User: The target is an Hpt domain-containing protein from Corallincola.

Target sequence: MNTSCLSEETLEKLLADTGIALWPQLRTCFIDEAQSRVEALSNCSNDRQLLLRESHTLCTSGATFGAIVLSECAGRIEGLALAGSPEEINELIAQLERLWQQTQSELLAYQPKEP

Starting nanobody, numbered sequentially: QVQLVESGGGLVQAGDSLRLSCAASGRTGRRYLSAWFRQAPGKEREFVAAILLTYGDTYYADSVRGRFTISKDNAKNTVNLRMNSLKSEDTAIYYCAAFVLDADGDGPGGPFKFYWGQGTQVTVSS

A model of the two together, with the target as the first chain:
């Protein structure tokens, strides 16, 4: 079973629209934004509106950049944000932090293929 | 919805300078990156220059480095491409592009979207 956090197909579709030359800059934008979102989720797990906003943003931006595993985890947090148990939310946030570290490493290693 | 509008294209002679501007209109989200691309007849669209709007860092294709300058104008909310020492091979349609968060909403929380302008023609005659 491949444990990759990335969808190469999604990344290829993104880069077909923009060209591969812009990948380093797009990667930087996503990584910086995602880091900020993960930090926000980690630091204020008792603020339901913040949980909803930050997890939704990370879910959608992750999906755009092919970070499908990170996106799925963020979506589960989003689903629980308003009324889920604090314990389950905290477990998902811990998982999100681990998945983010792996996702970031994989994004930095990803080499777009020229067509 | 965000709409990007390029201006400043036209017909110039080799060696001339030209300045392109890209303005965003409509509901705009936070822009993270703005870029210029170009497409000459019969060729693939190619990257020209980019600016990371949060940090101000700039990047250039090798073919334009030293001749073109991308910059932002915060007062006008525009991104500009100053093109010096133009050559006939710079002839192309120039497209502005932007990478925007939450273009359809009023705050953070929307998806990242990559928007393209309609393009402006730059023609460099010898």

Reply: All structures and binding outcomes here are computed predictions, not measurements.

User: The first trial pairs the binder mutations L52H and G109S. Leu52 in CDR2 rests against the target's Gln25, and Gly109 in CDR3 grazes the target's Thr57 and Thr60. I need a binder at least as good as the parent. Does this clear that bar?

Reply: No, it is predicted to fall short, so the starting design remains the parent. The variant has no reliable modelled placement, and neither mutation can be blamed separately.

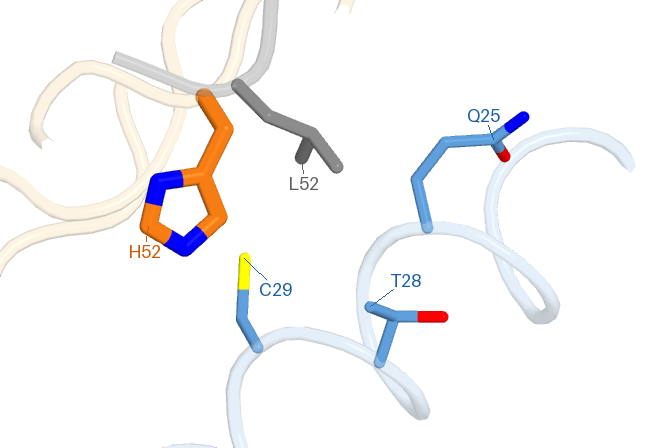
L52H, with the old side chain gray, the new one orange, and target residues Gln25, Thr28 and Cys29 blue. Each close-up shows one of several predicted models, with close polar atoms joined by dashes; only those that persist from model to model count as bonds in the text.

User: The binder's Phe114, in CDR3, lies against the target's Thr18, Leu22 and Leu26. How does F114N stack up against the parent?

Reply: Behind it in predicted binding, so Phe114 stays. The new contacts are uncertain, but a small, polar asparagine is probably a poor cover for this largely hydrophobic patch.

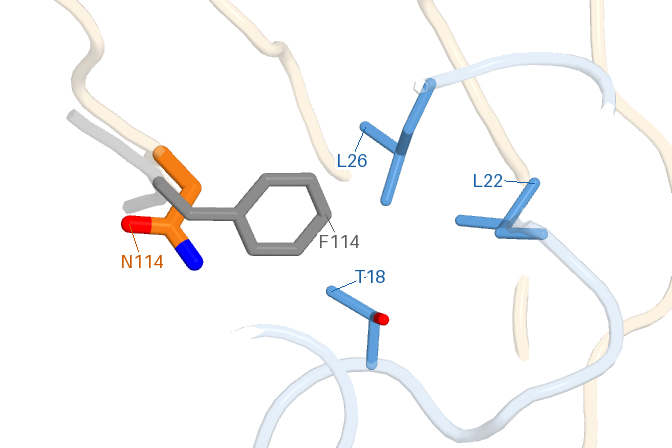
F114N beside target residues Thr18, Leu22 and Leu26.

User: Leu33, in the binder's CDR1, touches the target's Leu22 and Gln25. What happens to binding with L33G?

Reply: Predicted binding gets much weaker, and the mutation is dropped. No dependable bound arrangement emerges. Glycine removes the side chain and adds flexibility, which may both leave a gap and loosen the loop.

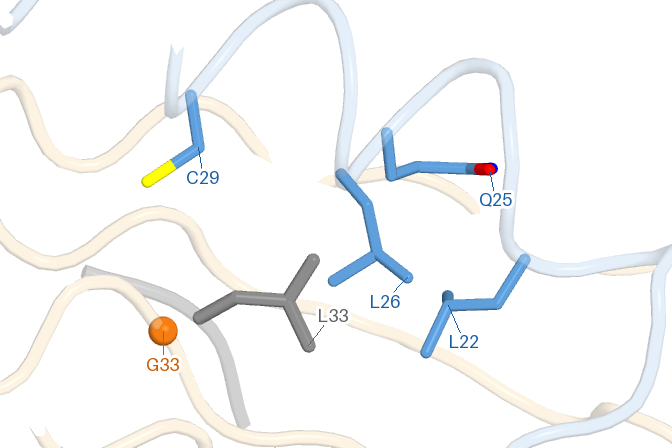
L33G with target residues Leu22, Gln25, Leu26 and Cys29.

User: What are L33Y and F114H together likely to do? Both original residues touch the target's Leu22, with one also reaching its Gln25 and the other its Thr18 and Leu26.

Reply: They are expected to diminish binding greatly, so neither is kept. The variant's position on the target is unclear. Both mutations bring polar groups toward a greasy surface, but their effects cannot be separated.

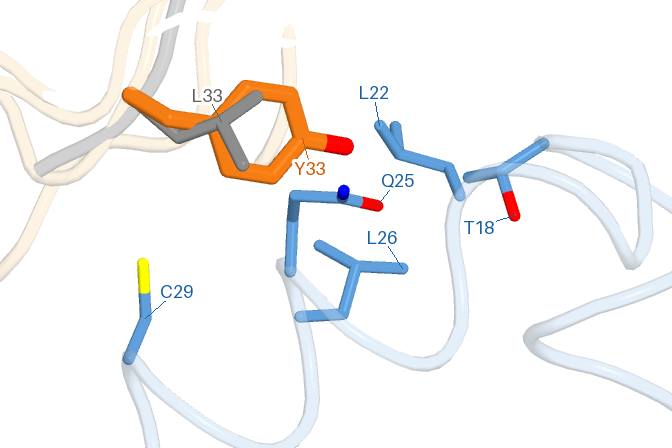
L33Y, with the variant laid onto the parent's pose, near target residues Thr18, Leu22, Gln25, Leu26 and Cys29.

User: The binder's Pro108, in CDR3, only brushes the target's Arg53 and Thr57. Is complex formation favoured or disfavoured by P108Y?

Reply: Strongly favoured in the prediction, making this the new parent. Tyr108 settles against the target's Arg53, plausibly because an aromatic face suits arginine's flat, charged end. Elsewhere, the binder's Phe99 and Phe112 reach the target's Leu14 and Phe30, respectively, and the binder's Gly110 gains a backbone hydrogen bond to the target's Thr60. Replacing proline may let the whole loop sit better.

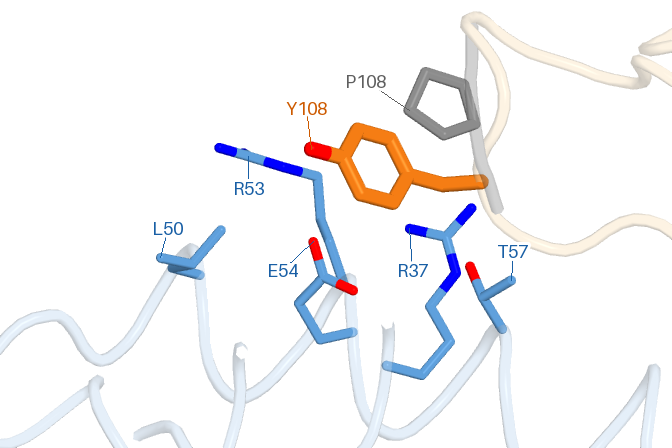
P108Y with target residues including Arg53, Glu54 and Thr57.

User: G110Y replaces that glycine bonded to the target's Thr60. How does it change affinity?

Reply: It lowers predicted affinity sharply and is discarded. Tyrosine only skims Thr60, without the hydrogen bond. The binder's Phe112 also loses its backbone bond to the target's Thr64, and its Phe99 leaves the target's Leu14. The loop may need glycine's small size or backbone freedom to approach this helix.

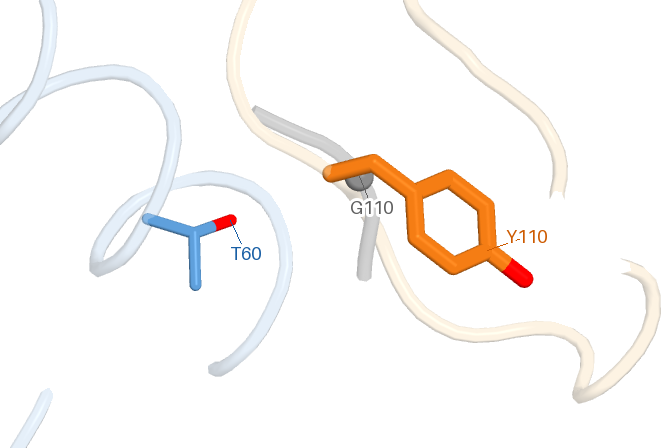
G110Y next to target residue Thr60.

User: G110F puts phenylalanine at the same spot by the target's Thr60. Is that at least as good as the parent?

Reply: No, its computed binding falls far short, so glycine stays. The same contacts disappear as with tyrosine, suggesting that the hydroxyl is not the problem and that a bulky side chain fits poorly here.

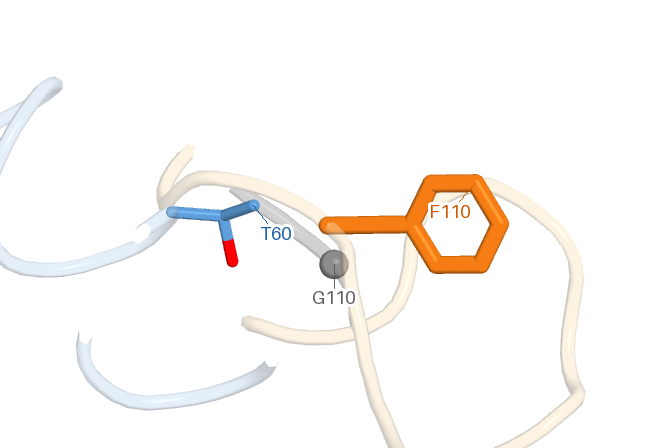
G110F next to target residue Thr60.

User: L33V shortens the binder's leucine that meets the target's Leu22 and Gln25. How does it compare with the parent?

Reply: Far behind it in modelled binding, so the parent stands. Valine gives up those contacts and makes only glancing ones with the target's Leu26 and Cys29. Hydrophobicity alone seems insufficient without leucine's reach and shape.

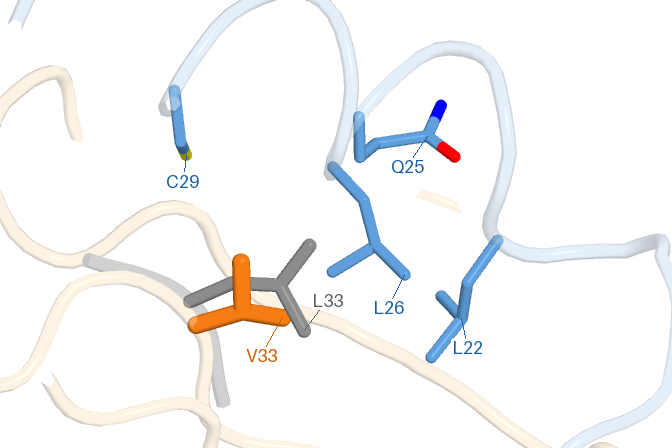
L33V among target residues Leu22, Gln25, Leu26 and Cys29.

User: What happens if we go with L33Q, replacing that same partner of the target's Leu22 and Gln25?

Reply: Binding is predicted to get much weaker, and leucine is retained. The model offers no trustworthy contacts to interpret. Glutamine has enough length, but its amide may be costly to bury here.

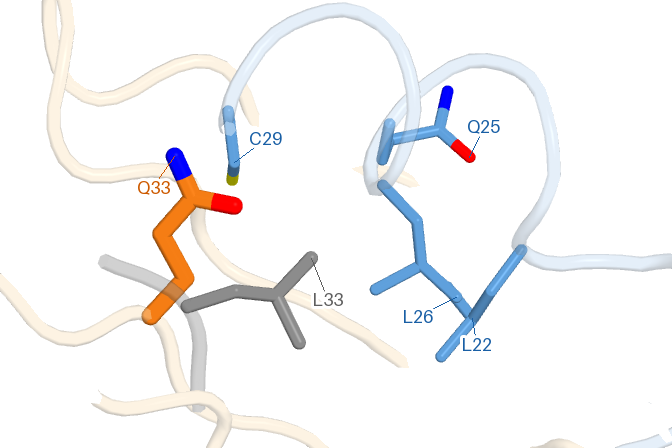
L33Q, with the variant laid onto the parent's pose, near target residues Leu22, Gln25, Leu26 and Cys29.

User: The next trial combines Y32A and Y55R. The binder's Tyr32, in CDR1, leans on the target's Cys29 and Glu33 and hydrogen-bonds to the latter. Its Tyr55, in CDR2, has no consistent contact. What is the pair likely to do?

Reply: It is expected to enhance binding, and both mutations join P108Y in the parent. Ala32 keeps only the Cys29 contact, while Arg55 lies along the target's Thr28 and forms a salt bridge with its Asp32. The binder's Leu52 also reaches Thr28. The binder's Arg30 recovers a salt bridge to Glu33 seen in the starting design, though it again sits near the target's like-charged Arg37. Better charge pairing may explain the gain, but neither mutation is tested alone.

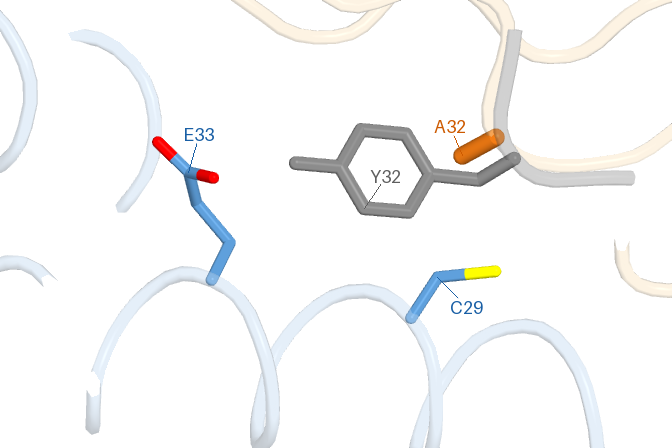
Y32A beside target residues Cys29 and Glu33.

User: In the binder's CDR3, Leu101 now touches the target's Glu33, and Gly110 still bonds to the target's Thr60. Do L101G and G110R together favour or disfavour complex formation?

Reply: They are predicted to disfavour it heavily, and both are dropped. Gly101 has no lasting contact, and Arg110 merely grazes Thr60. The binder's Gly109 loses its backbone bond to the target's Thr57, while its Phe112 leaves the target's Phe30 and Ser61. This fits a need for glycine at 110, though losing Leu101 may contribute.

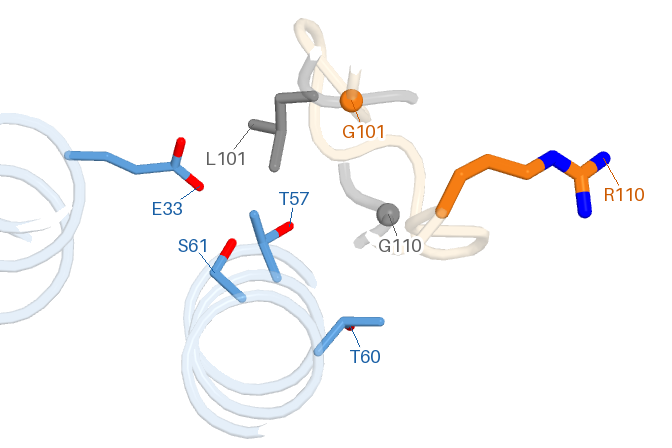
G110R and L101G with target residues Glu33, Thr57, Thr60 and Ser61.

User: The binder's Leu33 now contacts the target's Leu22, Gln25 and Cys29. How does L33F change affinity?

Reply: The prediction lowers it, so the parent is unchanged. Phenylalanine keeps those neighbours and adds the target's Leu26, but the binder's Phe112 and Trp116 lose the target's Phe30 and Asp17, respectively. The larger ring may fit locally while nudging other parts of the interface apart.

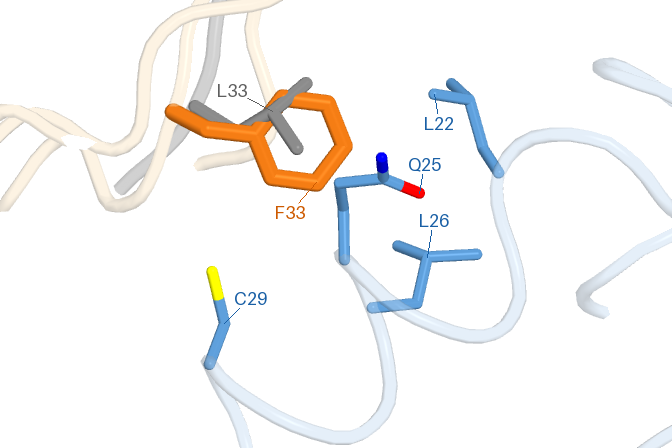
L33F among target residues Leu22, Gln25, Leu26 and Cys29.

User: The binder's Phe99, in CDR3, nestles among the target's Leu14, Leu26, Cys29 and Phe65. Does F99Y at least match the parent?

Reply: No, predicted binding misses that bar by a wide margin, and Phe99 stays. Tyrosine holds only Leu26 and Phe65. The binder also loses its Gly110 hydrogen bond and the contacts from its Phe37 and Phe112 to the target's Thr18 and Glu33, respectively. This hydrophobic pocket probably accommodates a hydroxyl poorly.

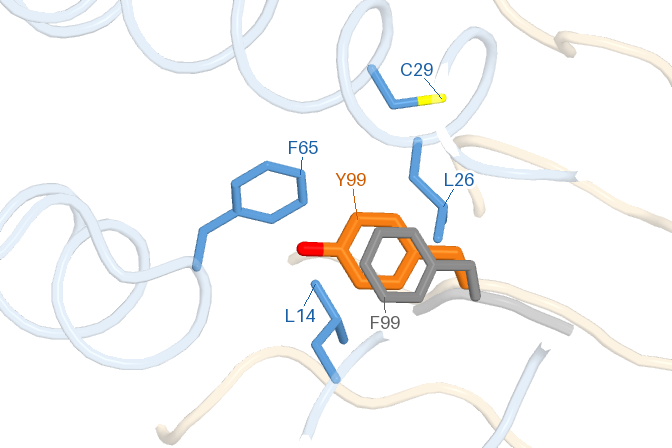
F99Y with target residues Leu14, Leu26, Cys29 and Phe65.

User: G110L puts leucine in place of the binder's glycine bonded to the target's Thr60. How does it stack up?

Reply: Far behind the parent in predicted binding, so it is set aside. Leu110 finds no steady partner, and the binder's Tyr108, Gly109 and Phe99 lose the target's Arg53, Thr57 and Cys29, respectively. The difficulty here apparently extends beyond aromatic rings.

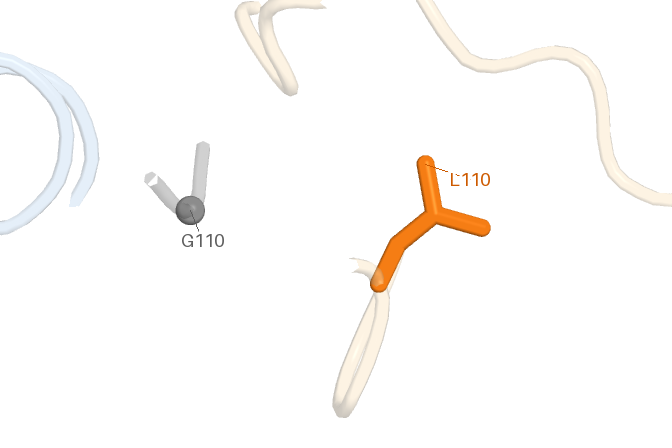
G110L, with the parent laid onto the variant's pose and no target residue close enough to draw.

User: What happens with L33V on the current parent, where the leucine meets the target's Leu22, Gln25 and Cys29?

Reply: Modelled binding gets weaker, so leucine remains. Valine touches the target's Gln25 and Leu26, and the binder's Ala35 picks up Leu22. However, the binder's Phe37 and Leu52 slip off the target's Thr18 and Gln25, respectively. The binder's Arg30 moves away from the target's Arg37, but any relief from repulsion seems too little to offset the altered packing.

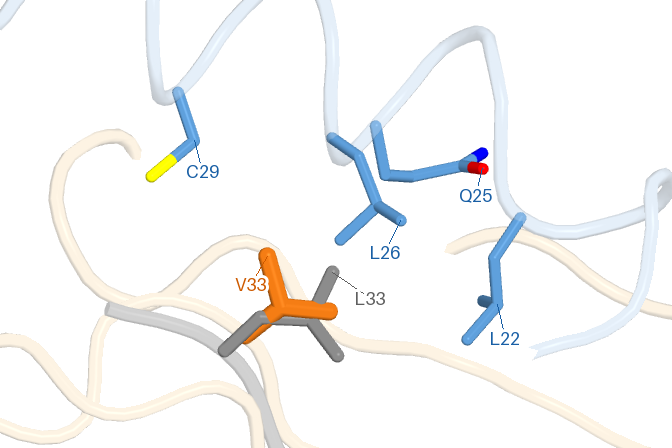
L33V near target residues Leu22, Gln25, Leu26 and Cys29.

User: The binder's Leu101 rests against the target's Glu33. What is L101R likely to do?

Reply: It is expected to diminish binding and is not carried forward. Arginine forms a salt bridge with Glu33 and a hydrogen bond to the target's Ser61, yet the binder's Phe37 and Phe99 lose the target's Thr18 and Leu14, respectively. The polar bonds may not repay the lost packing and the cost of stripping water from a charge.

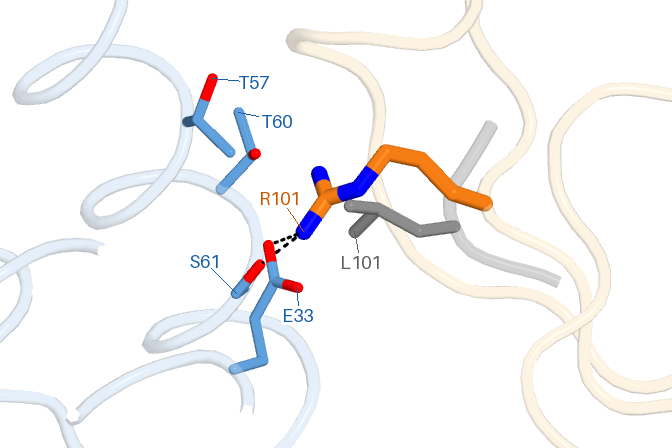
L101R with target residues Glu33, Thr57, Thr60 and Ser61.

User: The binder's Phe112, in CDR3, touches the target's Phe30, Glu33 and Ser61, with a backbone hydrogen bond to Thr64. Is complex formation favoured or disfavoured by F112W?

Reply: Favoured, according to the prediction, and the mutation is kept. Tryptophan preserves those interactions and adds the target's Cys29 and Phe65. Its broader ring probably fills the space between the target's helices more completely.

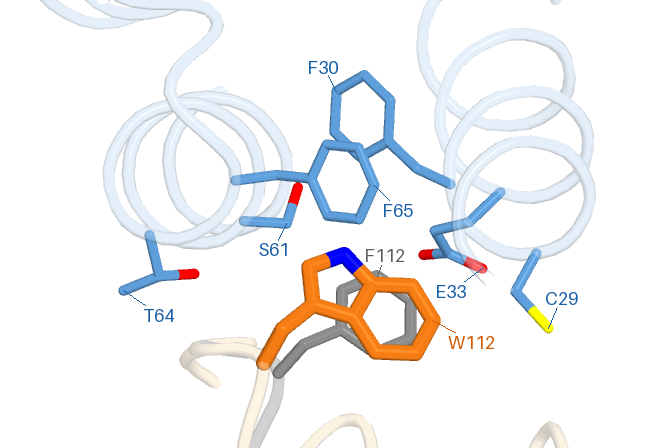
F112W among target residues Cys29, Phe30, Glu33, Ser61, Thr64 and Phe65.

User: Which design is best overall, and what does this target want from a binder?

Reply: The best carries Y32A, Y55R, P108Y and F112W. Its interface is confidently modelled, and it is predicted to bind far better than the starting design.

Final sequence: QVQLVESGGGLVQAGDSLRLSCAASGRTGRRALSAWFRQAPGKEREFVAAILLTRGDTYYADSVRGRFTISKDNAKNTVNLRMNSLKSEDTAIYYCAAFVLDADGDGYGGPWKFYWGQGTQVTVSS

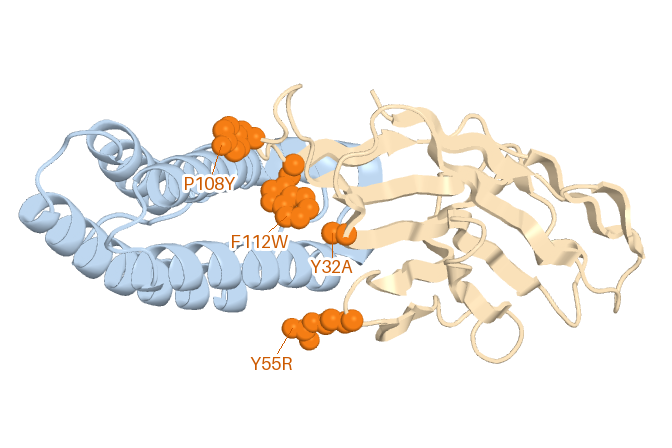
The final complex, with the target pale blue, the binder pale orange and side chains that differ from the start as orange spheres.

The predictions favour closely fitted hydrophobic side chains against the target's helices. On the binder, that means leucine at 33 for the target's Leu22, Gln25 and Cys29, phenylalanine at 99 and 114 for its leucine-rich surface, and tryptophan at 112 between its Phe30 and Phe65.

Around that core, they favour tyrosine at binder position 108 against the target's Arg53, and glycine at 110 for the backbone bond to the target's Thr60. Arginine at binder position 55, facing the target's Asp32, is supported together with alanine at 32.

They argue against shrinking, enlarging or adding polarity to the binder's Leu33, adding polar groups at 99 or 114, and placing bulk at 110. Arginine at 101 is also disfavoured despite its salt bridge, so a new contact should be weighed against whatever the rest of the interface loses.